The target is an Arm DNA-binding domain-containing protein from Ruegeria: MFKLAKRAVEGLSIEAKEYLVWDRDMRGFGLRLYPSNKKTYPVQYRAGRRTRRITIGQHGVLTVEEARTQAKQPLGDVARVGPFR

The starting design is a 92-residue minibinder: SEELKEQAIDDIDEAFDQIFDIDYEADINEVIAISEVFDILMEIQDLENLKDIKKGMKKLLKSFKPDTKVLRKVAKVLKKLYKKILKKLKQQ

Here is the predicted structure of the unmutated complex.
């Protein structure tokens, strides 16, 4: 079980296969680790009757907290009825 | 038939939720195995028809090796999903 904070993100092991780790606190926000040590921030969410996954950006260009803040946009948009309700 | 496919996609989304809950219990080796399940389910939901979705689920079940208690929970979710998809395919 992971809280994605800077130490956790930078401390995860490189493995032979790429893999996903999901944030404990923001459901659908995660980290994909590549064998090259590349790290990207996916967001997975339901849009209508379909699960979608997008990549927010790459760790190192974004901090984990910047990526978390940006993840709020797609996760919030799916849940919102309208901007001023 | 298109409605039944849409219902199967709802079933896949429900399975995502259940597998998310299991993933929070997982250790690193289990997380790696579950990551492959997440990716394969994303591919399966994009298939054109129920028959292809069913074939994809059967292949996933055959290849998934549930060798821990946590992974057996994931396998149980996948088996239930497959049965729901089979039922919908028979109604088509």

The site spans strands and loops of the target. It is rich in arginines, including Arg27, Arg32, Arg46, Arg49, Arg50 and Arg53, and offers aromatic surfaces at Tyr19 and Trp22. The binder meets it with helices 1 and 2. All structures and outcomes here are computed predictions, not measurements. Each mutant is made from the current lead, the best binder design so far, and compared with it.

## Mutant 1

What does D10Y/F16V/D23E/E36A do? Binder Asp10 forms salt bridges with target Arg46 and Arg49, and Glu36 with target Lys17. Binder Phe16 rests against target Thr51, while Asp23 grazes target Trp22.

Result: It ranks far worse, and no reliable binding geometry emerges. Removing acids that face a basic surface is a plausible cause, though no edit is isolated.

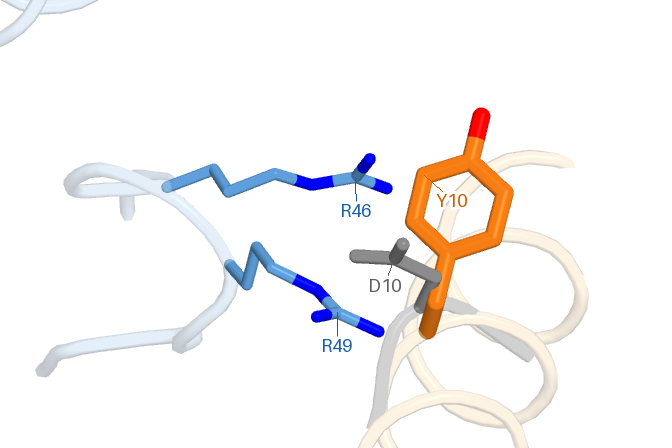
D10Y beside target Arg46 and Arg49, with the old side chain gray, the new one orange and target residues blue. Here and below, any dashes link polar atoms that lie close in one sampled model; the text counts only contacts that most of the models share.

## Mutant 2

How does I9L/S35D fare? Binder Ile9 only brushes target Arg49 and Arg50. In helix 2, Ser35 lies against target Tyr19 and Leu20, hydrogen bonding to the latter's backbone.

Result: Predicted binding is improved, and this becomes the current lead. Binder Asp35 forms salt bridges with target Arg32 and Arg53, while Leu9 stays peripheral, so charge pairing seems the likelier contributor.

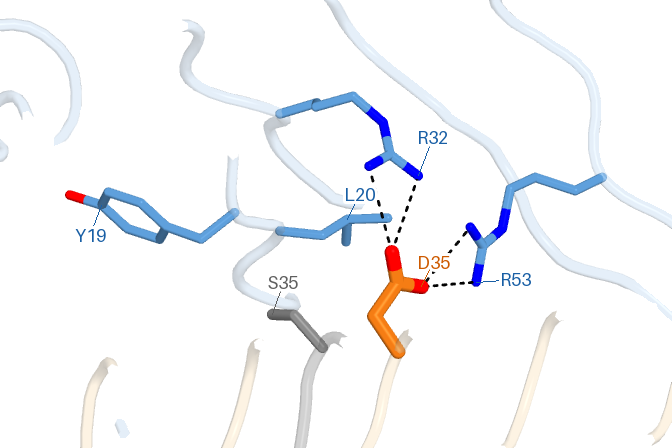
S35D with target Tyr19, Leu20, Arg32 and Arg53.

## Mutant 3

What follows from D13S/F20M in helix 1? Binder Asp13 pairs with target Arg46, and Phe20 sits against target Trp22, Arg27 and Gly28.

Result: Predicted affinity is higher, and both edits carry forward. Binder Ser13 hydrogen bonds to target Thr51 and the Arg49 backbone. Met20 keeps the phenylalanine's partners and adds target Gln44. A small hydroxyl and a flexible nonpolar chain may fit more closely, but their contributions cannot be separated.

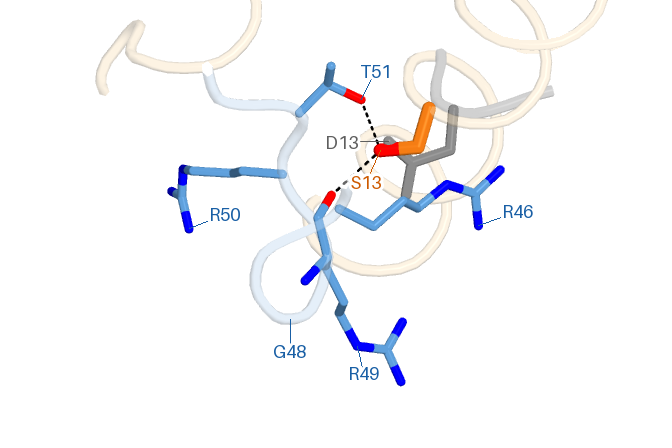
D13S with target Arg46, Arg49 and Thr51.

## Mutant 4

What about Y24Q/V31A? Binder Tyr24 contacts target Trp22, Asp23 and Arg24, and binder Val31 touches target Tyr19.

Result: The predicted effect is negative. Gln24 touches only target Met1, and Ala31 is left grazing target Leu20. Reduced cover of the target's aromatic rings may explain the loss.

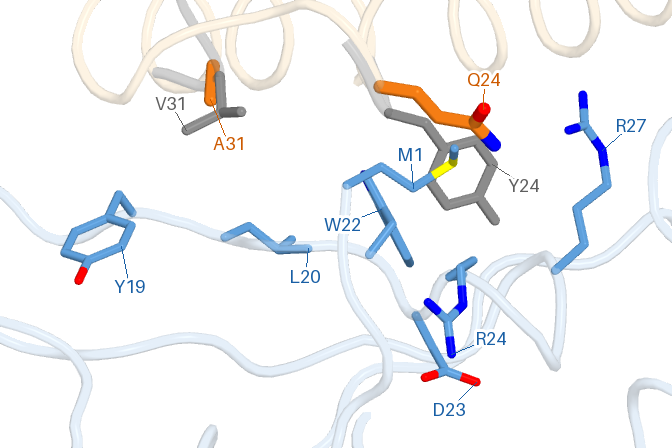
Y24Q/V31A with target Met1, Tyr19, Leu20 and Trp22.

## Mutant 5

How does E6D/Y24W/V31Y/Q45L compare? Binder Glu6 pairs with target Arg49, and Gln45 hydrogen bonds to the target's Thr51 backbone. Binder Tyr24 and Val31 cover target Trp22 and Tyr19, respectively.

Result: Predicted binding is greatly reduced, and the binder cannot be placed with confidence. Bulkier rings may crowd the interface, and leucine cannot replace glutamine's side-chain hydrogen bonding.

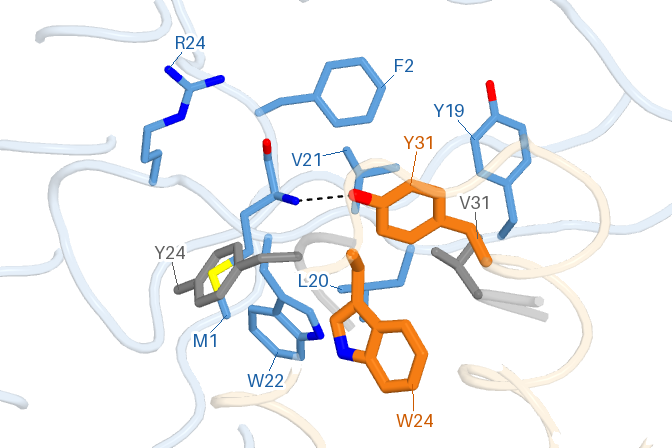
Y24W/V31Y with target Met1, Tyr19 and Trp22.

## Mutant 6

What happens with K5Y/M20E? Binder Lys5 sits near the like-charged target Arg50, and Met20 lies against target Trp22, Arg27, Gly28 and Gln44.

Result: The mutant ranks worse. Tyr5 hydrogen bonds to target Arg50, and Glu20 pairs with target Arg27 and bonds to Gln44. These polar gains may not repay the lost nonpolar contact with target Trp22.

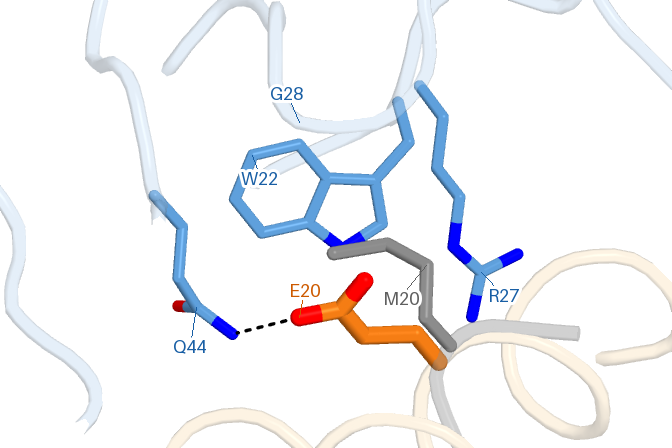
M20E with target Trp22, Arg27, Gly28 and Gln44.

## Mutant 7

Where does D10Y/Q45W rank? Binder Asp10 forms a salt bridge with target Arg49, while Gln45 meets target Arg50 and the Thr51 backbone.

Result: Far worse, with no dependable model of the complex. Both edits put large rings where polar side chains fit, and either could be responsible.

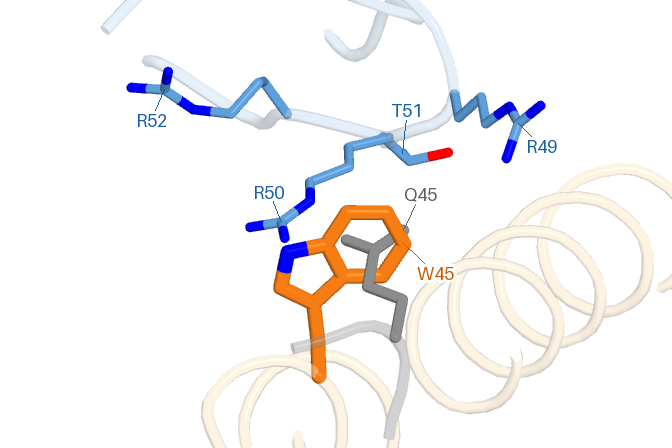
Q45W with target Arg49, Arg50, Thr51 and Arg52.

## Mutant 8

What is the effect of F16L/M20E/I28P/M42L? In helix 1, Phe16 touches target Thr51 and Met20 covers target Trp22. In helix 2, Ile28 meets target Glu15 and Tyr19, and Met42 meets target Gln44 and Arg53.

Result: Predicted affinity is much lower. Both leucines touch target Thr51, Pro28 has no lasting contact, and Glu20 lies against target Trp22. Partly burying that charge may be costly, although the other edits cloud the cause.

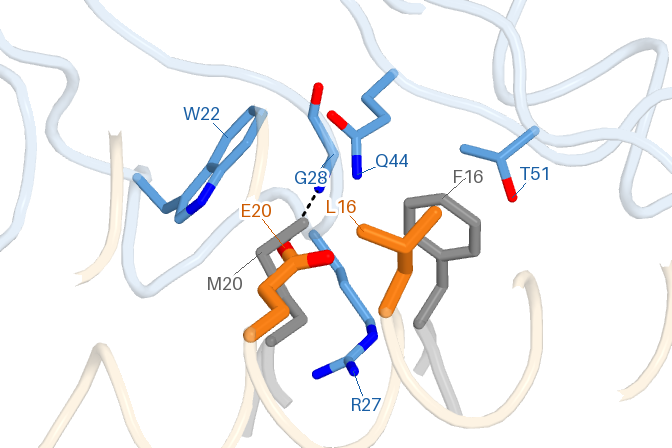
M20E/F16L with target Trp22, Arg27, Gly28 and Thr51.

## Mutant 9

How does S13D/Y24E/M42Y/Q45N do? Binder Ser13 and Gln45 hydrogen bond to target Thr51, Tyr24 leans on target Trp22, and Met42 contacts target Gln44 and Arg53.

Result: The predicted effect is strongly negative. Asp13 regains a salt bridge with target Arg46, and binder Glu24, Tyr42 and Asn45 bond to the target backbone at Met1, Arg53 and Thr51. The contacts do not readily explain so large a drop.

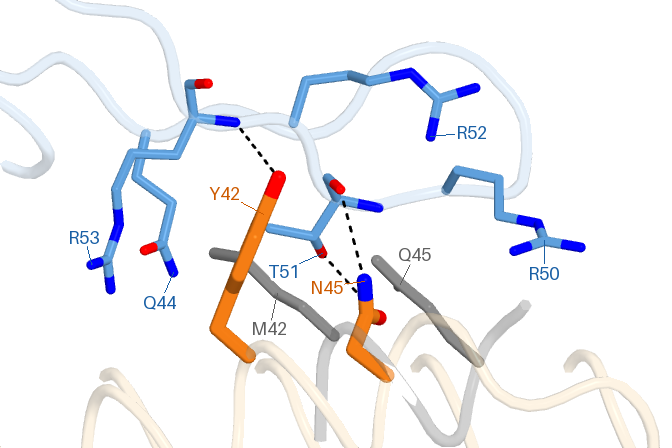
M42Y/Q45N with target Gln44, Thr51, Arg52 and Arg53.

## Mutant 10

What comes of E14W/F16N/E25V/F38Y? Binder Phe16 rests on target Thr51. Glu14 grazes target Arg46, Phe38 skims target Trp22, and binder Glu25 has no regular target partner.

Result: Predicted binding is reduced. Tyr38 gains a hydrogen bond to target Trp22, while binder Trp14 and Val25 add little contact. Asn16 still touches target Thr51, but losing the hydrophobic ring may outweigh the new bond.

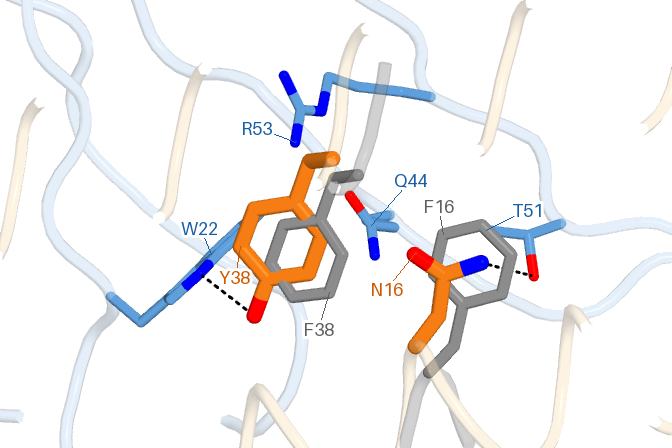
F38Y/F16N with target Trp22, Gln44, Thr51 and Arg53.

## Mutant 11

What does M20D/D21E change? Binder Met20 nestles against target Trp22 and Arg27, and neighbouring Asp21 pairs with that same arginine.

Result: It ranks far worse, and its placement on the target is uncertain. As in the M20E mutants, an acid probably substitutes poorly for methionine's nonpolar chain, though D21E may contribute.

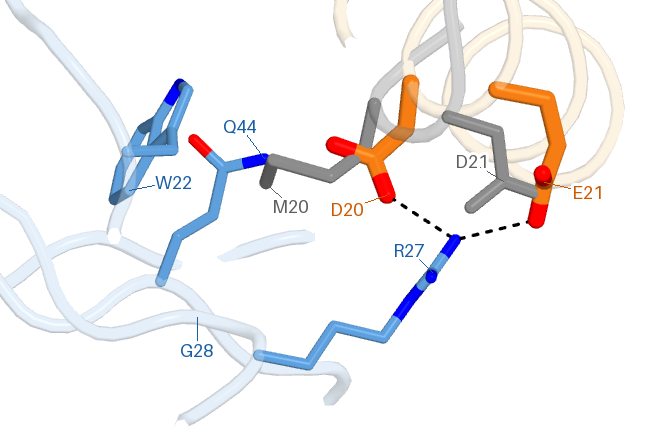
M20D/D21E with target Trp22, Arg27, Gly28 and Gln44.

## Mutant 12

How does D23A/I28P fare? Binder Asp23 touches target Trp22, and Ile28 contacts target Glu15 and Tyr19.

Result: Predicted binding is essentially unchanged, and the current lead stays. Both positions largely lose contact, while binder Tyr24 picks up target Arg27 and Gly28. The old contacts appear replaceable, which suggests that I28P is not the main problem in mutant 8.

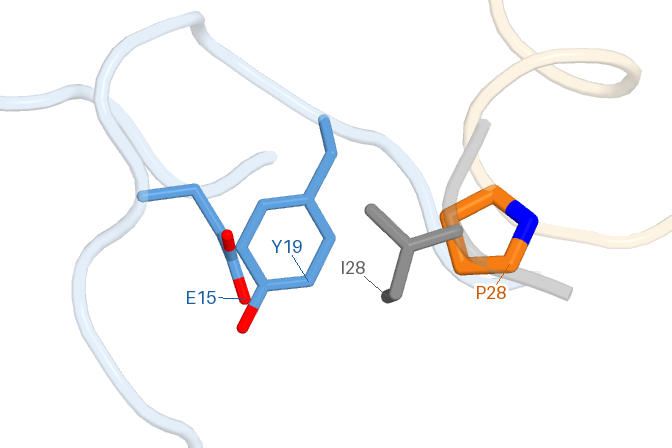
I28P with target Glu15 and Tyr19.

## Mutant 13

What about D10E/F38M? Binder Asp10 pairs with target Arg49, and Phe38 lightly touches target Trp22, Gln44 and Arg53.

Result: The predicted effect is about neutral, and neither edit is kept. Glu10 pairs with target Arg46 instead, and binder Met38 remains marginal. Position 10 seems to accept either acid, perhaps because alternative arginines are within reach.

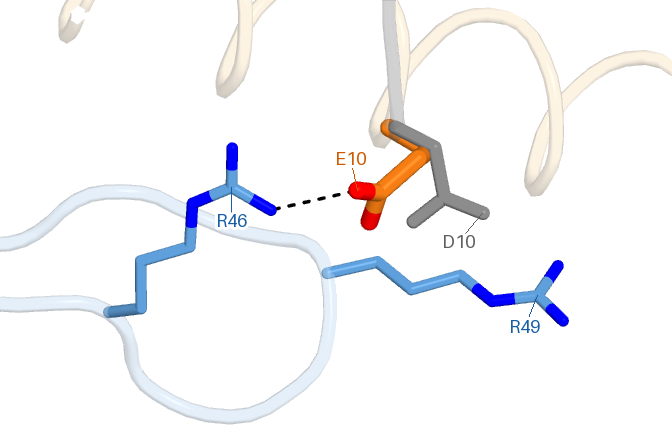
D10E with target Arg46 and Arg49.

## Mutant 14

What follows from M20H/Q45T? Binder Met20 contacts target Trp22, Arg27, Gly28 and Gln44, while Gln45 bonds to the target's Thr51 backbone.

Result: Predicted affinity is far lower. His20 retains only target Trp22 and Arg27, and Thr45 bonds to target Arg50 in place of Thr51. Histidine may be too polar, threonine too short, or both.

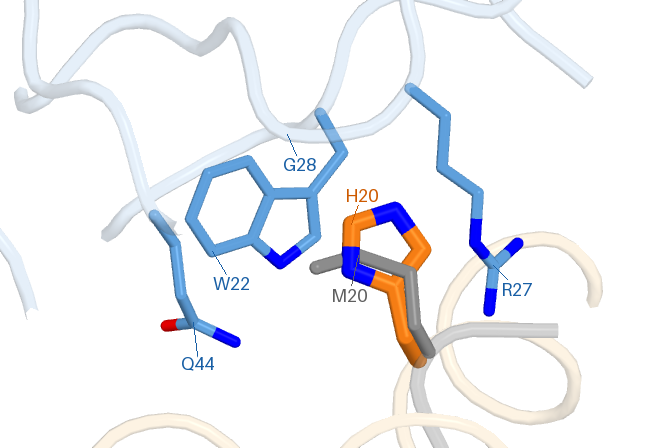
M20H with target Trp22, Arg27, Gly28 and Gln44.

## Mutant 15

How does E6P/D10Y/F16M/F38Y compare? Binder Glu6 and Asp10 both pair with target Arg49. Phe16 meets target Thr51, and Phe38 brushes target Trp22.

Result: Predicted binding is sharply reduced, leaving no trustworthy bound structure, as with the earlier D10Y mutants. Losing the acids is a likely cause, and proline may also disturb helix 1.

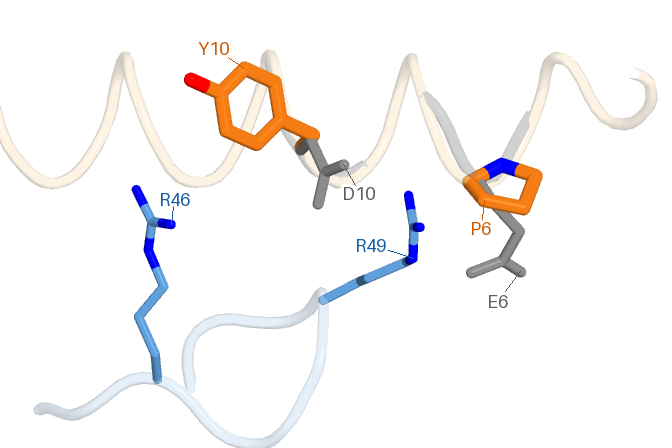
D10Y/E6P laid onto the earlier design's pose, with target Arg46 and Arg49.

## Mutant 16

What happens with Y24Q/D35T/F38Y/K69R? Binder Tyr24 contacts target Trp22, Asp23 and Arg24, and Asp35 pairs with target Arg32 and Arg53. Phe38 grazes target Trp22, while Lys69 in binder helix 4 makes no persistent target contact.

Result: It ranks better and becomes the current lead. Tyr38 rests against target Trp22 and hydrogen bonds to it. Thr35 touches target Tyr19 and bonds to the Leu20 backbone, Gln24 meets target Met1, and binder Arg69 stays off the interface. A closer fit along this target strand may explain the gain. Y24Q and F38Y also occur in losing mutants, so the accompanying edits appear to matter.

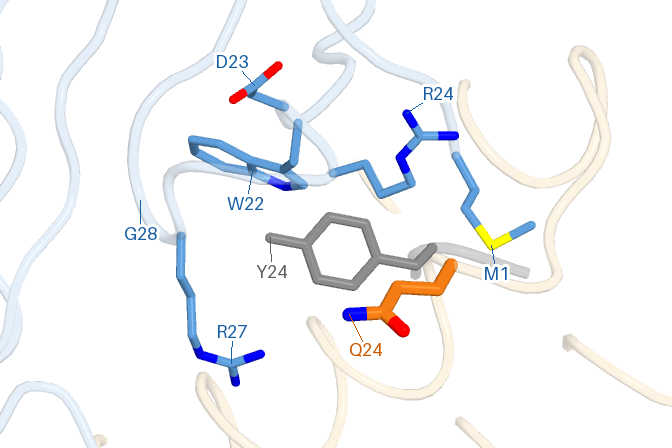
Y24Q with target Met1, Trp22, Asp23 and Arg24.

## Mutant 17

What does E14D/M20D do? Binder Glu14 only just reaches target Arg46, and Met20 lies on target Trp22.

Result: Predicted affinity is lower. Asp14 gains a salt bridge with target Arg46, but Asp20 leaves target Trp22 and binder Asp21 loses its bridge to target Arg27. The acid at position 20 is again the likely liability.

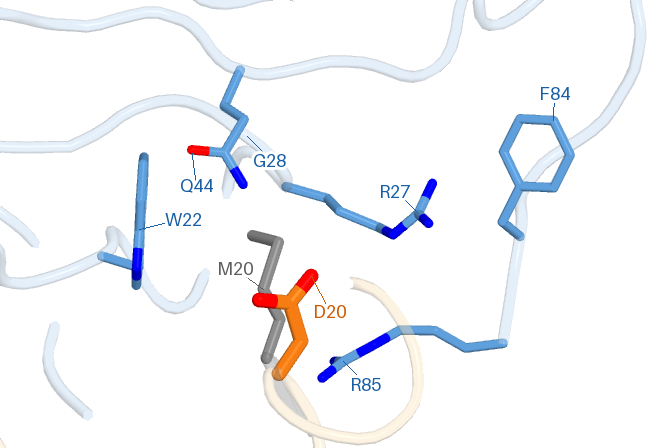
M20D with target Trp22, Arg27, Gly28 and Gln44.

## Mutant 18

Where does L9I/S13Q/Q24Y/Y38F land? Binder Leu9 skims target Arg49 and Arg50, and Gln24 touches target Met1. Ser13 hydrogen bonds to target Arg49 and Thr51, and Tyr38 to target Trp22.

Result: The predicted effect is large and negative. Binder Ile9 stays peripheral and Tyr24 broadens its contacts, but Gln13 loses serine's bonds to the target backbone, and Phe38 touches target Trp22 without a hydrogen bond. The missing hydroxyls may account for the drop.

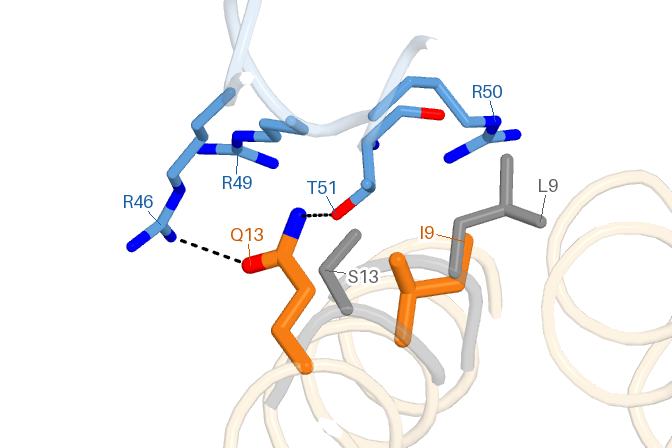
S13Q/L9I with target Arg46, Arg49, Arg50 and Thr51.

## Mutant 19

How does E14D/V31F fare? Binder Glu14 grazes target Arg46, and Val31 sits against target Tyr19.

Result: It ranks about the same and is not kept. Asp14 pairs with target Arg46, and Phe31 touches target Tyr19 and Val21, while binder Asp23 loses its bond to target Trp22. The changes may cancel or simply matter little.

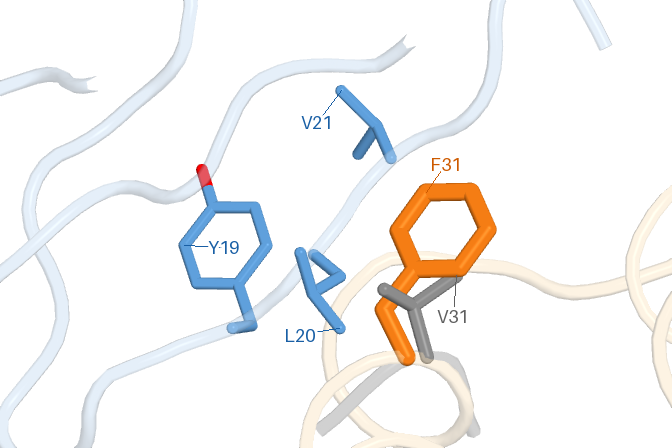
V31F with target Tyr19, Leu20 and Val21.

## What the predictions favor

The best design overall is mutant 16: SEELKEQALDDISEAFDQIMDIDQEADINEVIAITEVYDILMEIQDLENLKDIKKGMKKLLKSFKPDTRVLRKVAKVLKKLYKKILKKLKQQ

It carries I9L/D13S/F20M/Y24Q/S35T/F38Y/K69R, ranks far better than the start, and has a confidently predicted interface.

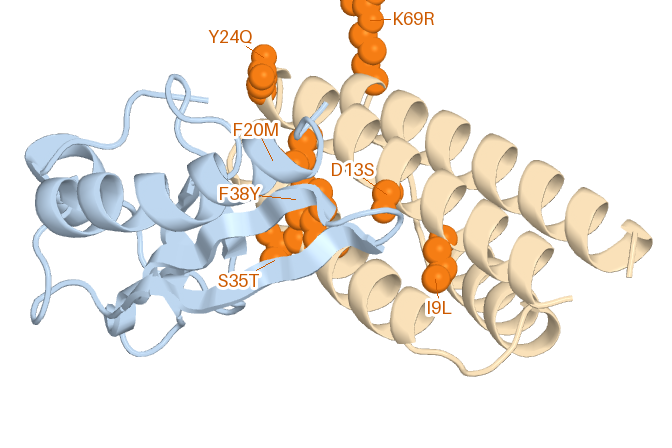
The final complex, with the target pale blue, the binder pale orange and side chains that differ from the start as orange spheres.

The predictions favor an acidic binder face against this basic site. Binder Glu3, Asp10, Asp17, Asp21, Asp39 and Asp46 pair with target arginines, and binder Glu36 with target Lys17. Between the acids they favor nonpolar packing: binder Met20 on target Trp22, Phe16 and Met42 around target Thr51, and Val31 and Ile32 on target Tyr19. Neutral hydrogen bonders complete the fit, with binder Ser13, Thr35 and Gln45 reaching the target backbone and Tyr38 reaching target Trp22. Position 35 also accommodates aspartate, and positions 23 and 28 appear tolerant.

Because edits always come in groups, advice on single positions is inferred. The predictions argue against tyrosine in place of the acid at 10, an acid or histidine at 20, enlarging the serine at 13, and replacing binder Phe16 or Gln45. They favor acids that reach the target's arginines without displacing this packing and hydrogen bonding.